# Fitting an antibody Fv to a charged helical face of a DUF3562 protein

The chemical problem at this site was to cover a mostly helical surface crowded with lysine, arginine and acidic residues, next to a hydrophobic patch. Burying a charge costs hydration, so a binder must offer polar partners while also packing against the nonpolar side chains. The target was the DUF3562 domain-containing protein from Nocardioides iriomotensis. Every structure and binding outcome here was computed, not measured.

Target sequence: MTLASQVAPDEETRVADVRARLRERFPDLDEDLITRAVDEAHRALDGASVRDFVPILVEKRARDVLLEHSRQ

Starting Fv: VH: EVQLQQSGPELVKPGASVKVSCKASGYDFTIYYIYWVKQNHGESLEWIAYIDPVSGSIFYNQKFQGKATVTLDKSSSTAFMHLNSLTSEDSAVYYCARDAYVPGFWGQGTLVTVSA VL: QAVVTQESALTTSPGETVTLTCRSSTGAITTDNDANWVQEKPDHLFSGLIGVRNIRAPGVPARFSGSLTGDKAVLTITGAQTEDEAIYFCALEYNGRWVFGGGTKLTVL

A model of the two together, with the target as the first chain:
């Protein structure tokens, strides 16, 4: 039985994949902005008890932030 | 169990406003977007808006800008949609849904009928 | 301005495999469009079936699957059952904006 305080390796890997996909999707945006958007979205979900969808929700939130930055 | 319970049907006159509520239960209200959808005459669906309960950010379909205003109350786990200046074209069933991005749960719908 | 197009109606029989398609007026559907599928059963009973990255919703039978094939999104029902008679909507996201298809009425006879 895994201790409840540990973050599963799958979640970290899946969030890293989110960063990579967003870098490809927003090649003209600063890499630090992409990293901050992903990290902030991830931290906002620290309280979620059901973790299976966290990387998907991180991607959606981070993408929405990045879309606002890319609009003129 | 996850549930989205919507307010009951509305029968109103042209020019009136309505406020539809969507009470969420069975999950953490603060981690999923809530979106609103219009079903025209029992067939076509139009996305109205979605709201992020974490940030409070709202994303509107341009067609509904000025017609619909979405809000939420975290303390009651309730989302709201206000429709103003109603016409017969606004007669429809309106749904709230939890985050269709990750297949979600839908409310039962709220029938709005605008009749002279 | 994007238009999302689906077959208006399809008929199948129990046990058959049926495919429903979803096309975008803007070109090929990619993973950036977050294609997803919603079922409407009689009396306005909506449920999500397939989400982003073709994730099947909890409790949705394994006979339902989503894919991107060629330039379109596809919902496949492998071994259709009579309770699958419903209207199926696809929805696509375009940079934060969602558009539904017109829905496909599936009849299972």
């Amino acid at each position: 039985m895994t201790l409840a305080s540990q973050v599963a390796p799958d979640e970290e890997t899946r969030v890293a994949d989110v960063r990579a996909r967003l870098r490809e999707r927003f090649p003209d945006l600063d890499e630090d902005l992409i990293t901050r958007a992903v990290d902030e979205a991830h931290r906002a979900l620290d309280g979620a008890s059901v973790r299976d969808f966290v990387p998907i929700l991180v991607e959606k939130r981070a993408r929405d932030v990045l879309l606002e930055h890319s609009r003129q | 169990e996850v549930q989205l319970q919507q307010s009951g049907p509305e029968l109103v006159k042209p020019g009136a406003s309505v406020k539809v509520s969507c009470k969420a239960s069975g999950y953490d209200f603060t981690i999923y977007y809530i979106y609103w959808v219009k079903q025209n005459h029992g067939e076509s669906l139009e996305w109205i808006a979605y709201i992020d309960p974490v940030s409070g950010s709202i994303f509107y379909n341009q067609k509904f800008q000025g017609k619909a205003t979405v809000t939420l109350d975290k303390s009651s786990s309730t989302a709201f949609m206000h429709l103003n200046s109603l016409t017969s074209e606004d007669s429809a069933v309106y749904y709230c849904a939890r985050d269709a991005y990750v297949p979600g749960f839908w409310g039962q719908g709220t029938l709005v009928t605008v009749s002279a | 301005q994007a238009v999302v197009t689906q077959e208006s109606a399809l008929t199948t029989s129990p046990g058959e495999t049926v495919t429903l398609t979803c096309r975008s007026s803007t070109g090929a559907i990619t993973t950036d469009n977050d294609a997803n599928w919603v079922q409407e059963k009689p009396d306005h009973l909506f449920s999500g079936l397939i989400g982003v990255r073709n994730i099947r919703a909890p409790g949705v039978p394994a006979r339902f699957s989503g894919s991107l094939t060629g330039d379109k999104a596809v919902l496949t029902i492998t071994g259709a059952q009579t309770e699958d008679e419903a209207i199926y909507f696809c929805a696509l996201e375009y940079n934060g904006r969602w558009v539904f298809g017109g829905g496909t009425k599936l009849t299972v006879l």

Numbering runs sequentially along each chain. Each candidate was compared with the template, meaning the best design so far, initially the starting Fv.

## Heavy-chain Y32L, Y33F, P53I and Y101D

This candidate brought a large predicted loss and had no reliable pose. In the template, heavy-chain Y32 lay against target L57, Y33 hydrogen-bonded to target D64, and Y101 to target R63, while P53 made no steady contact. Altering all these tyrosines probably removed too much, but no mutation could be singled out.

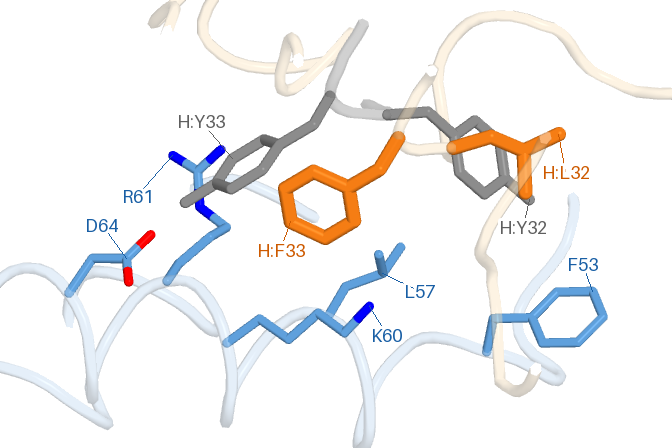
Heavy-chain Y33F and Y32L near target L57, K60 and D64, with old side chains gray, new ones orange and target residues blue. These views use one predicted model apiece and draw its polar contacts as dashes; only those that persist from model to model count as bonds in the text.

## Heavy-chain Y50L

Computed binding went down with Y50L. This CDR-H2 tyrosine had packed against target K60 and hydrogen-bonded to target K60 and D64. Leucine, shorter and lacking a hydroxyl, kept none of that, suggesting that the position needed reach and a polar tip.

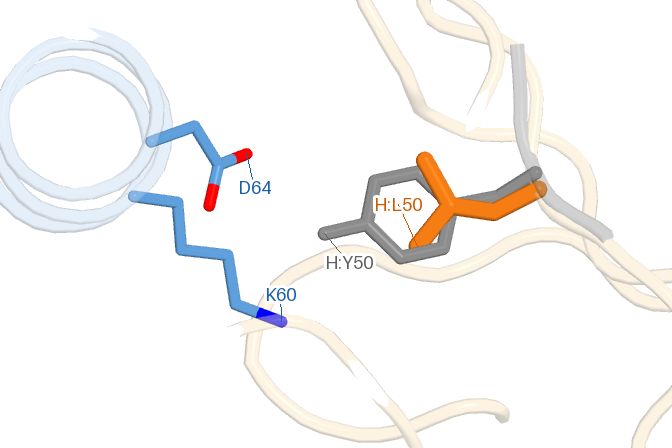
Heavy-chain Y50L beside target K60 and D64.

## Heavy-chain Y50H, D52R, P53L and F59I

These mutations were predicted to diminish binding severely, and the placement became uncertain. Heavy-chain D52 had formed a salt bridge with target R61, so arginine there plausibly turned attraction into repulsion. The contacts of heavy-chain Y50 and F59 with target D64 were also at stake.

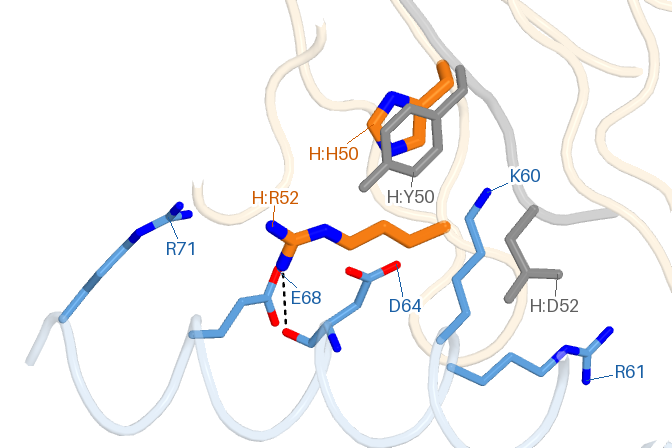
Heavy-chain D52R and Y50H near target K60, R61 and D64.

## Light-chain E93T

E93T was expected to reduce affinity. The CDR-L3 glutamate had paired with target R63, whereas threonine made no lasting contact, probably being too short to offer anything in exchange. A new contact between heavy-chain V54 and target A44 did not compensate.

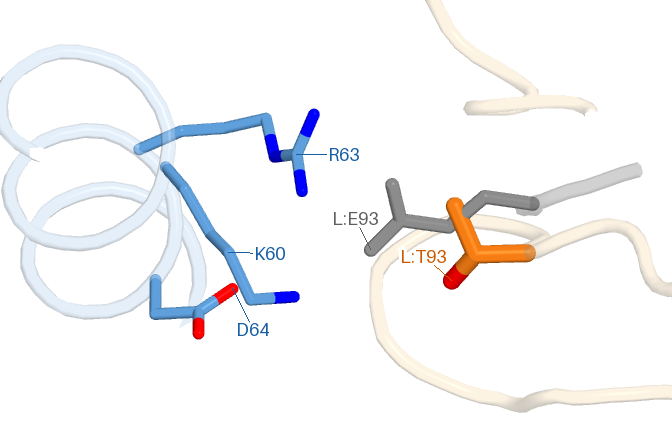
Light-chain E93T near target K60, R63 and D64.

## Heavy-chain Y32N and Y50D

The pair was inferior by the score. Heavy-chain N32 only grazed target L57 and R61, and heavy-chain D50 hardly reached target K60. Aspartate might seem a natural partner for lysine, but it did not recover the tyrosine's hydrogen bonds.

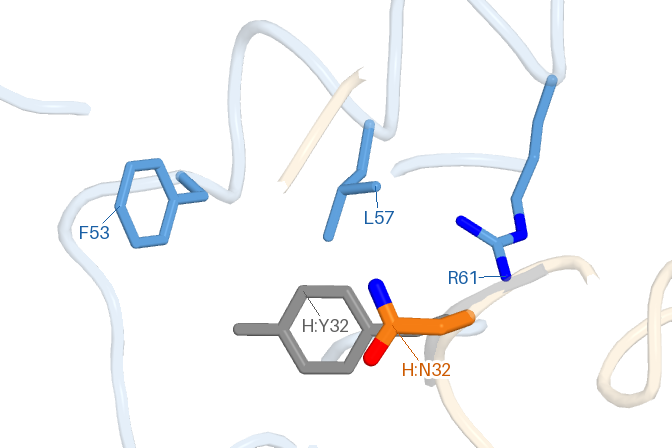
Heavy-chain Y32N near target F53, L57 and R61.

## Heavy-chain Y101F and light-chain D32P

Together these gave a predicted loss. Heavy-chain F101 packed against target F53 and I56, without the tyrosine's contacts to target K60 and R63. Light-chain P32 gave up the salt bridge to target R25, and light-chain D34 lost its own to target R63. Either mutation could have been responsible.

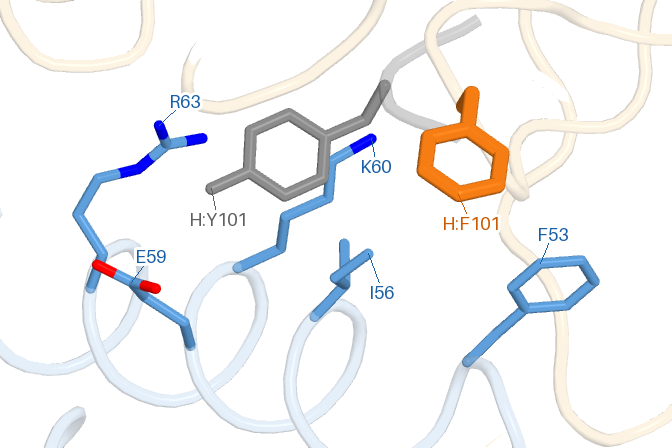
Heavy-chain Y101F among target F53, I56, K60 and R63.

## Light-chain D32Q

D32Q left computed binding essentially unchanged. Glutamine in CDR-L1 still rested against target R25 without forming a salt bridge, so that charge pair apparently contributed little.

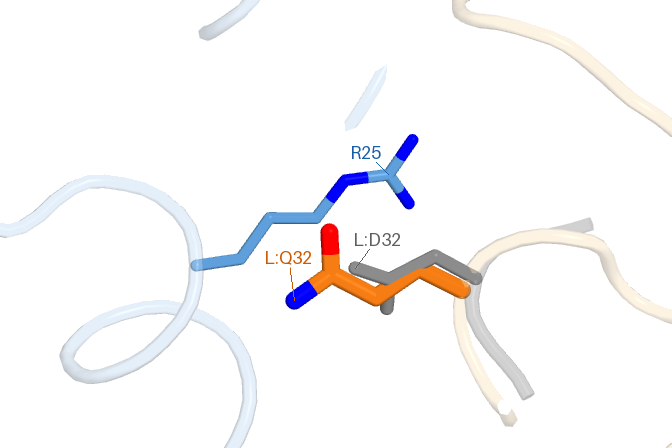
Light-chain D32Q beside target R25.

## Heavy-chain D99L and Y101R, light-chain E93A and N95D

Computed binding fell steeply, with no dependable pose. Heavy-chain Y101 had packed against target K60 and R63, an unpromising setting for another positive charge, and light-chain E93A removed an acid paired with target R63. Light-chain N95 had touched target L67 and R71, while heavy-chain D99 had been marginal. Their separate effects stayed unresolved.

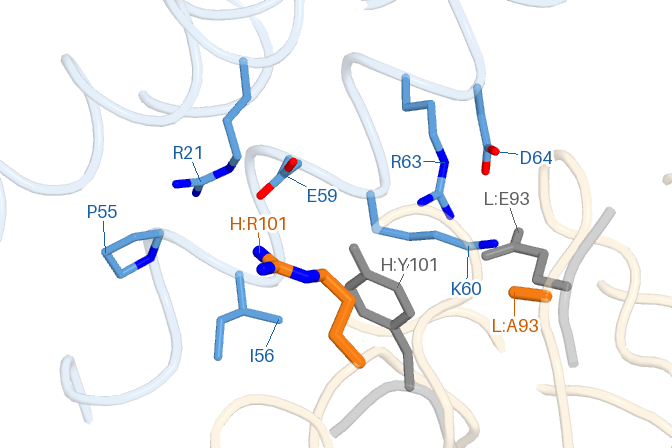
Heavy-chain Y101R and light-chain E93A, overlaid on the template's pose near target I56, K60 and R63.

## Light-chain G96Q

G96Q was predicted to boost binding. Glycine in CDR-L3 had scarcely touched target L67. Glutamine packed against target L67 and D64 and hydrogen-bonded to target D64 and R71, while heavy-chain Y101 gained a hydrogen bond to target K60. An amide both donates and accepts hydrogen bonds, which likely suited this mix of charges. This candidate became the template.

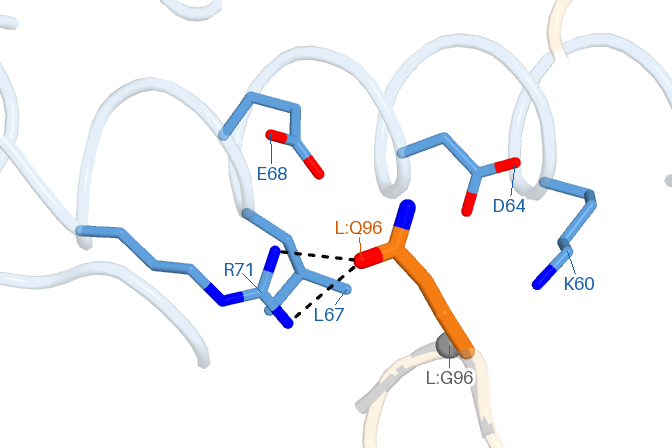
Light-chain G96Q among target D64, L67 and R71.

## Heavy-chain Y32G and Y50R

A large predicted loss followed. Heavy-chain R50 did form a salt bridge with target D64, but glycine at heavy-chain 32 abandoned the packing on target F53 and L57. Contacts shifted elsewhere too, with heavy-chain F59 leaving target D64 and heavy-chain D99 pairing with target K60. The new charge pairs apparently could not offset the lost aromatic packing.

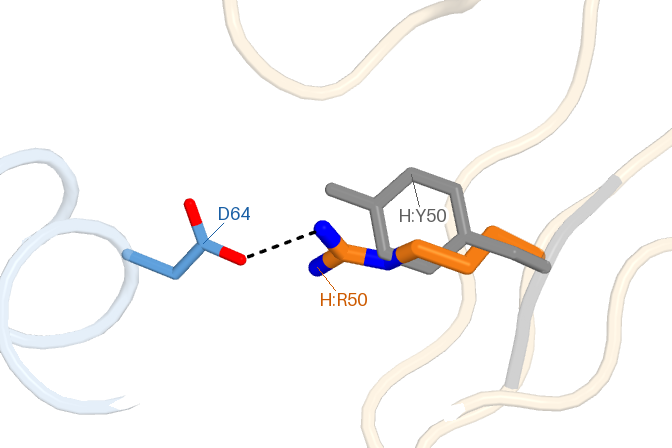
Heavy-chain Y50R beside target D64, with the template overlaid on the new pose.

## Heavy-chain I31W and V54I, light-chain D34E and E93M

This combination was expected to enhance affinity. Heavy-chain W31 covered target G47 as well as L45 and A48, and heavy-chain I54 added target L45 to its contact with R61. The longer light-chain E34 formed salt bridges with both target R25 and R63. Light-chain M93 traded its salt bridges for packing on target R63, also removing an acid near target D64. Unlike threonine, methionine seemed long enough to stay engaged.

Target K60 exchanged heavy-chain Y50 for a salt bridge with heavy-chain D99 and a hydrogen bond to the heavy-chain A100 backbone. This candidate alone could not apportion the credit, and all four mutations were carried forward.

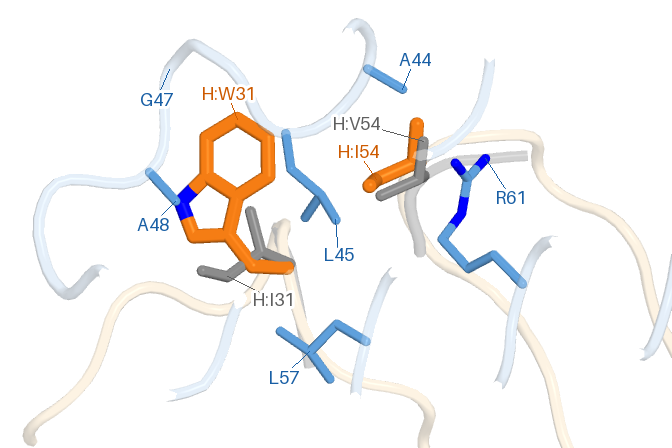
Heavy-chain I31W and V54I near target L45, G47, A48 and R61.

## Heavy-chain D28E and light-chain R97Q

Computed binding went up with this pair. Heavy-chain D28 had made no steady contact, but glutamate reached the target loop, packing on A48 and S49 and hydrogen-bonding to the S49 side chain and backbone. Light-chain 97 made no stable contact before or after, while light-chain M93 picked up target L67. The contacts pointed to the longer acid, though it was not tested alone. Both mutations joined the template.

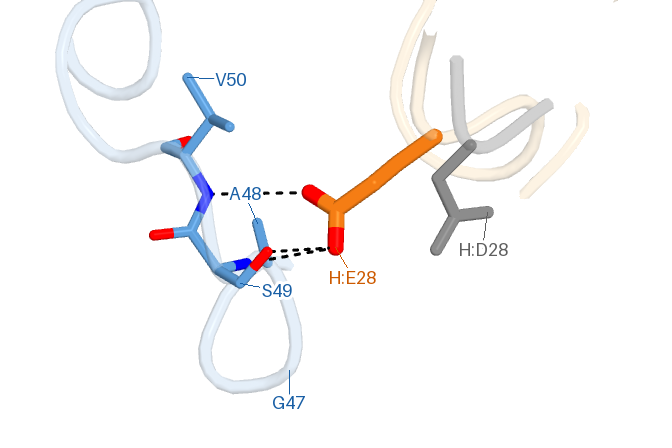
Heavy-chain D28E beside target G47, A48, S49 and V50.

## Heavy-chain Y32N and Y101K

This candidate was far inferior by the score and could not be placed with confidence. Both tyrosines had covered the hydrophobic patch, heavy-chain Y32 on target F53 and L57 and heavy-chain Y101 on target F53 and I56. An amide and a charged amine were probably poor substitutes there.

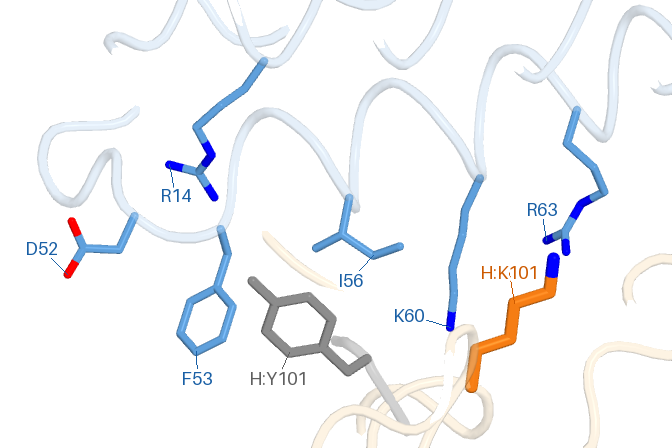
Heavy-chain Y101K, overlaid on the template's pose near target F53, I56 and K60.

## Heavy-chain E28N, W31I and I54N, light-chain N95L

These mutations were predicted to diminish binding. Heavy-chain N28 lost the hydrogen bonds to target S49, heavy-chain I31 no longer covered target G47, and heavy-chain N54 left target L45. Light-chain L95 merely brushed target L67 and R71. New backbone hydrogen bonds to target R61 apparently did not repay the thinner coverage.

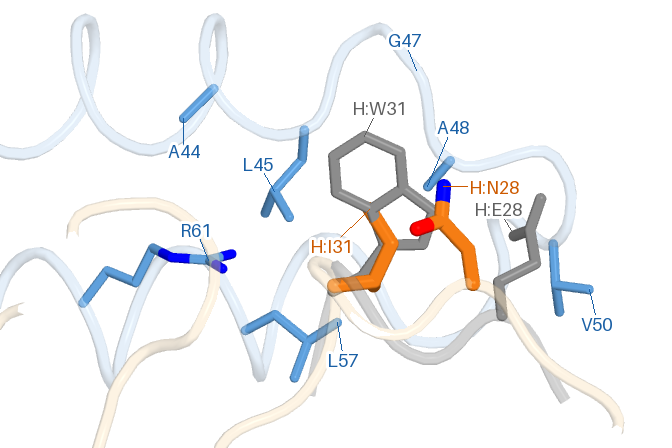
Heavy-chain W31I and E28N near target L45, G47 and A48.

## Heavy-chain Y33P and light-chain R53Y

Computed binding dropped sharply, and no trustworthy pose emerged. Proline could not offer heavy-chain Y33's hydrogen bonds to target D64 and the K60 backbone, and may have distorted CDR-H1. Light-chain R53 had sat near the like-charged target R21, but had also formed a salt bridge with target E59. Both mutations thus removed potentially useful chemistry.

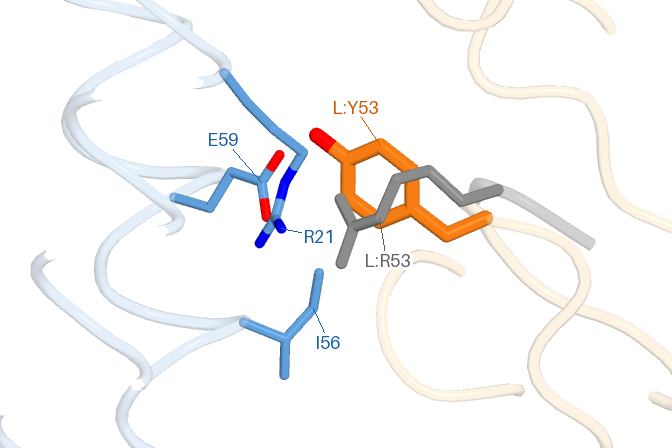
Light-chain R53Y, overlaid on the template's pose near target R21, I56 and E59.

## Light-chain E34D

Reverting to aspartate was expected to reduce affinity. It kept the salt bridge to target R63 but lost the packing there and the bridge to target R25. Light-chain M93 also slipped off target L67. With charge unchanged, this single mutation suggested that glutamate's extra methylene mattered.

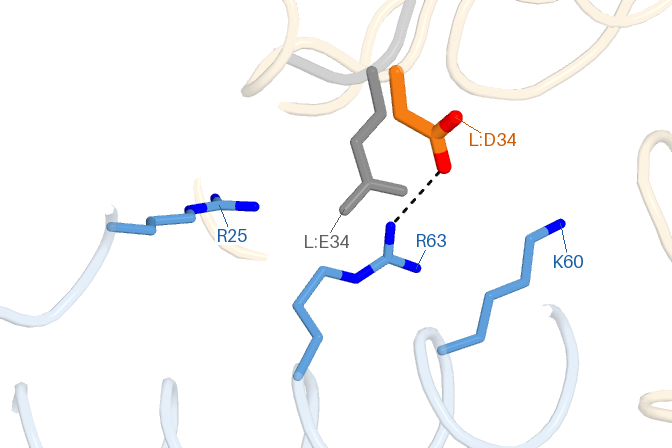
Light-chain E34D near target R25 and R63.

## Heavy-chain A100E

Predicted binding held about level with A100E. Both residues packed on target F53 and hydrogen-bonded to target K60 through their backbone, so the added carboxylate seemed to find no use. The template kept alanine.

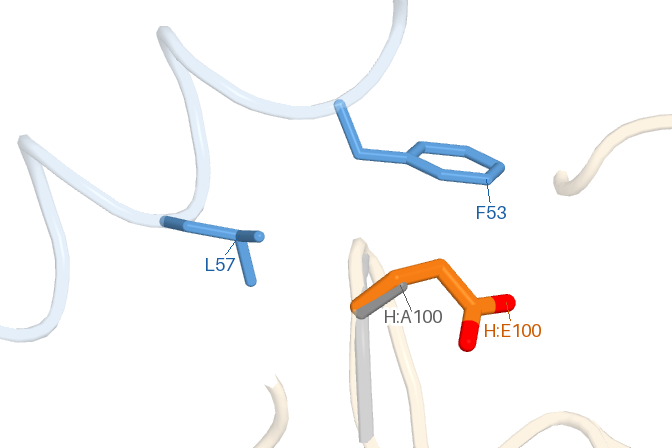
Heavy-chain A100E near target F53 and L57.

## Heavy-chain D52N

D52N produced a predicted loss. The salt bridge to target R61 became a neutral hydrogen bond, and light-chain Q96 lost a hydrogen bond to target E68. Because the side chains are nearly the same size, charge was the likely difference.

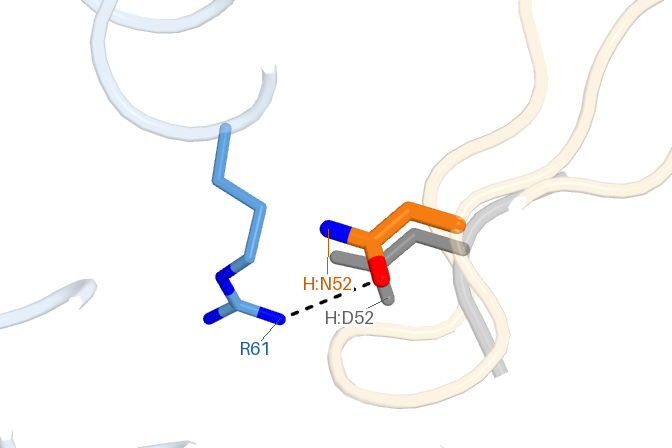
Heavy-chain D52N beside target R61.

## What the target wanted from a binder

The best design carried heavy-chain D28E, I31W and V54I with light-chain D34E, E93M, G96Q and R97Q. It was far superior to the start by the score, with a confidently modelled interface.

Final Fv: VH: EVQLQQSGPELVKPGASVKVSCKASGYEFTWYYIYWVKQNHGESLEWIAYIDPISGSIFYNQKFQGKATVTLDKSSSTAFMHLNSLTSEDSAVYYCARDAYVPGFWGQGTLVTVSA VL: QAVVTQESALTTSPGETVTLTCRSSTGAITTDNEANWVQEKPDHLFSGLIGVRNIRAPGVPARFSGSLTGDKAVLTITGAQTEDEAIYFCALMYNQQWVFGGGTKLTVL

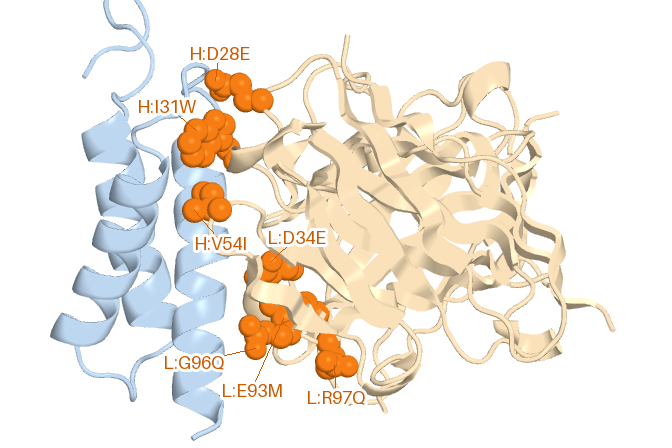
The final complex, with the target pale blue, the binder pale orange and mutated side chains as orange spheres.

The predictions favored aromatic cover in the centre: heavy-chain Y32 and Y101 over target F53, I56 and L57, with heavy-chain Y33 and Y50 offering hydroxyls to target D64. At one edge they favored bulky heavy-chain W31 and I54 around target L45, and heavy-chain E28 reaching target S49, though these were only changed in groups.

Single mutations gave the clearest guidance, favoring tyrosine at heavy-chain 50, an acid at heavy-chain 52 for target R61, glutamate at light-chain 34 spanning target R25 and R63, and glutamine at light-chain 96 among target D64, E68 and R71. Light-chain 93 seemed to need a side chain long enough to meet target R63, charged or not. Light-chain 32 tolerated glutamine, and heavy-chain 100 tolerated glutamate.

The modelling argued against replacing the central tyrosines, bringing positive charge toward target K60, R61 or R63, and shortening side chains that only just reached their partners.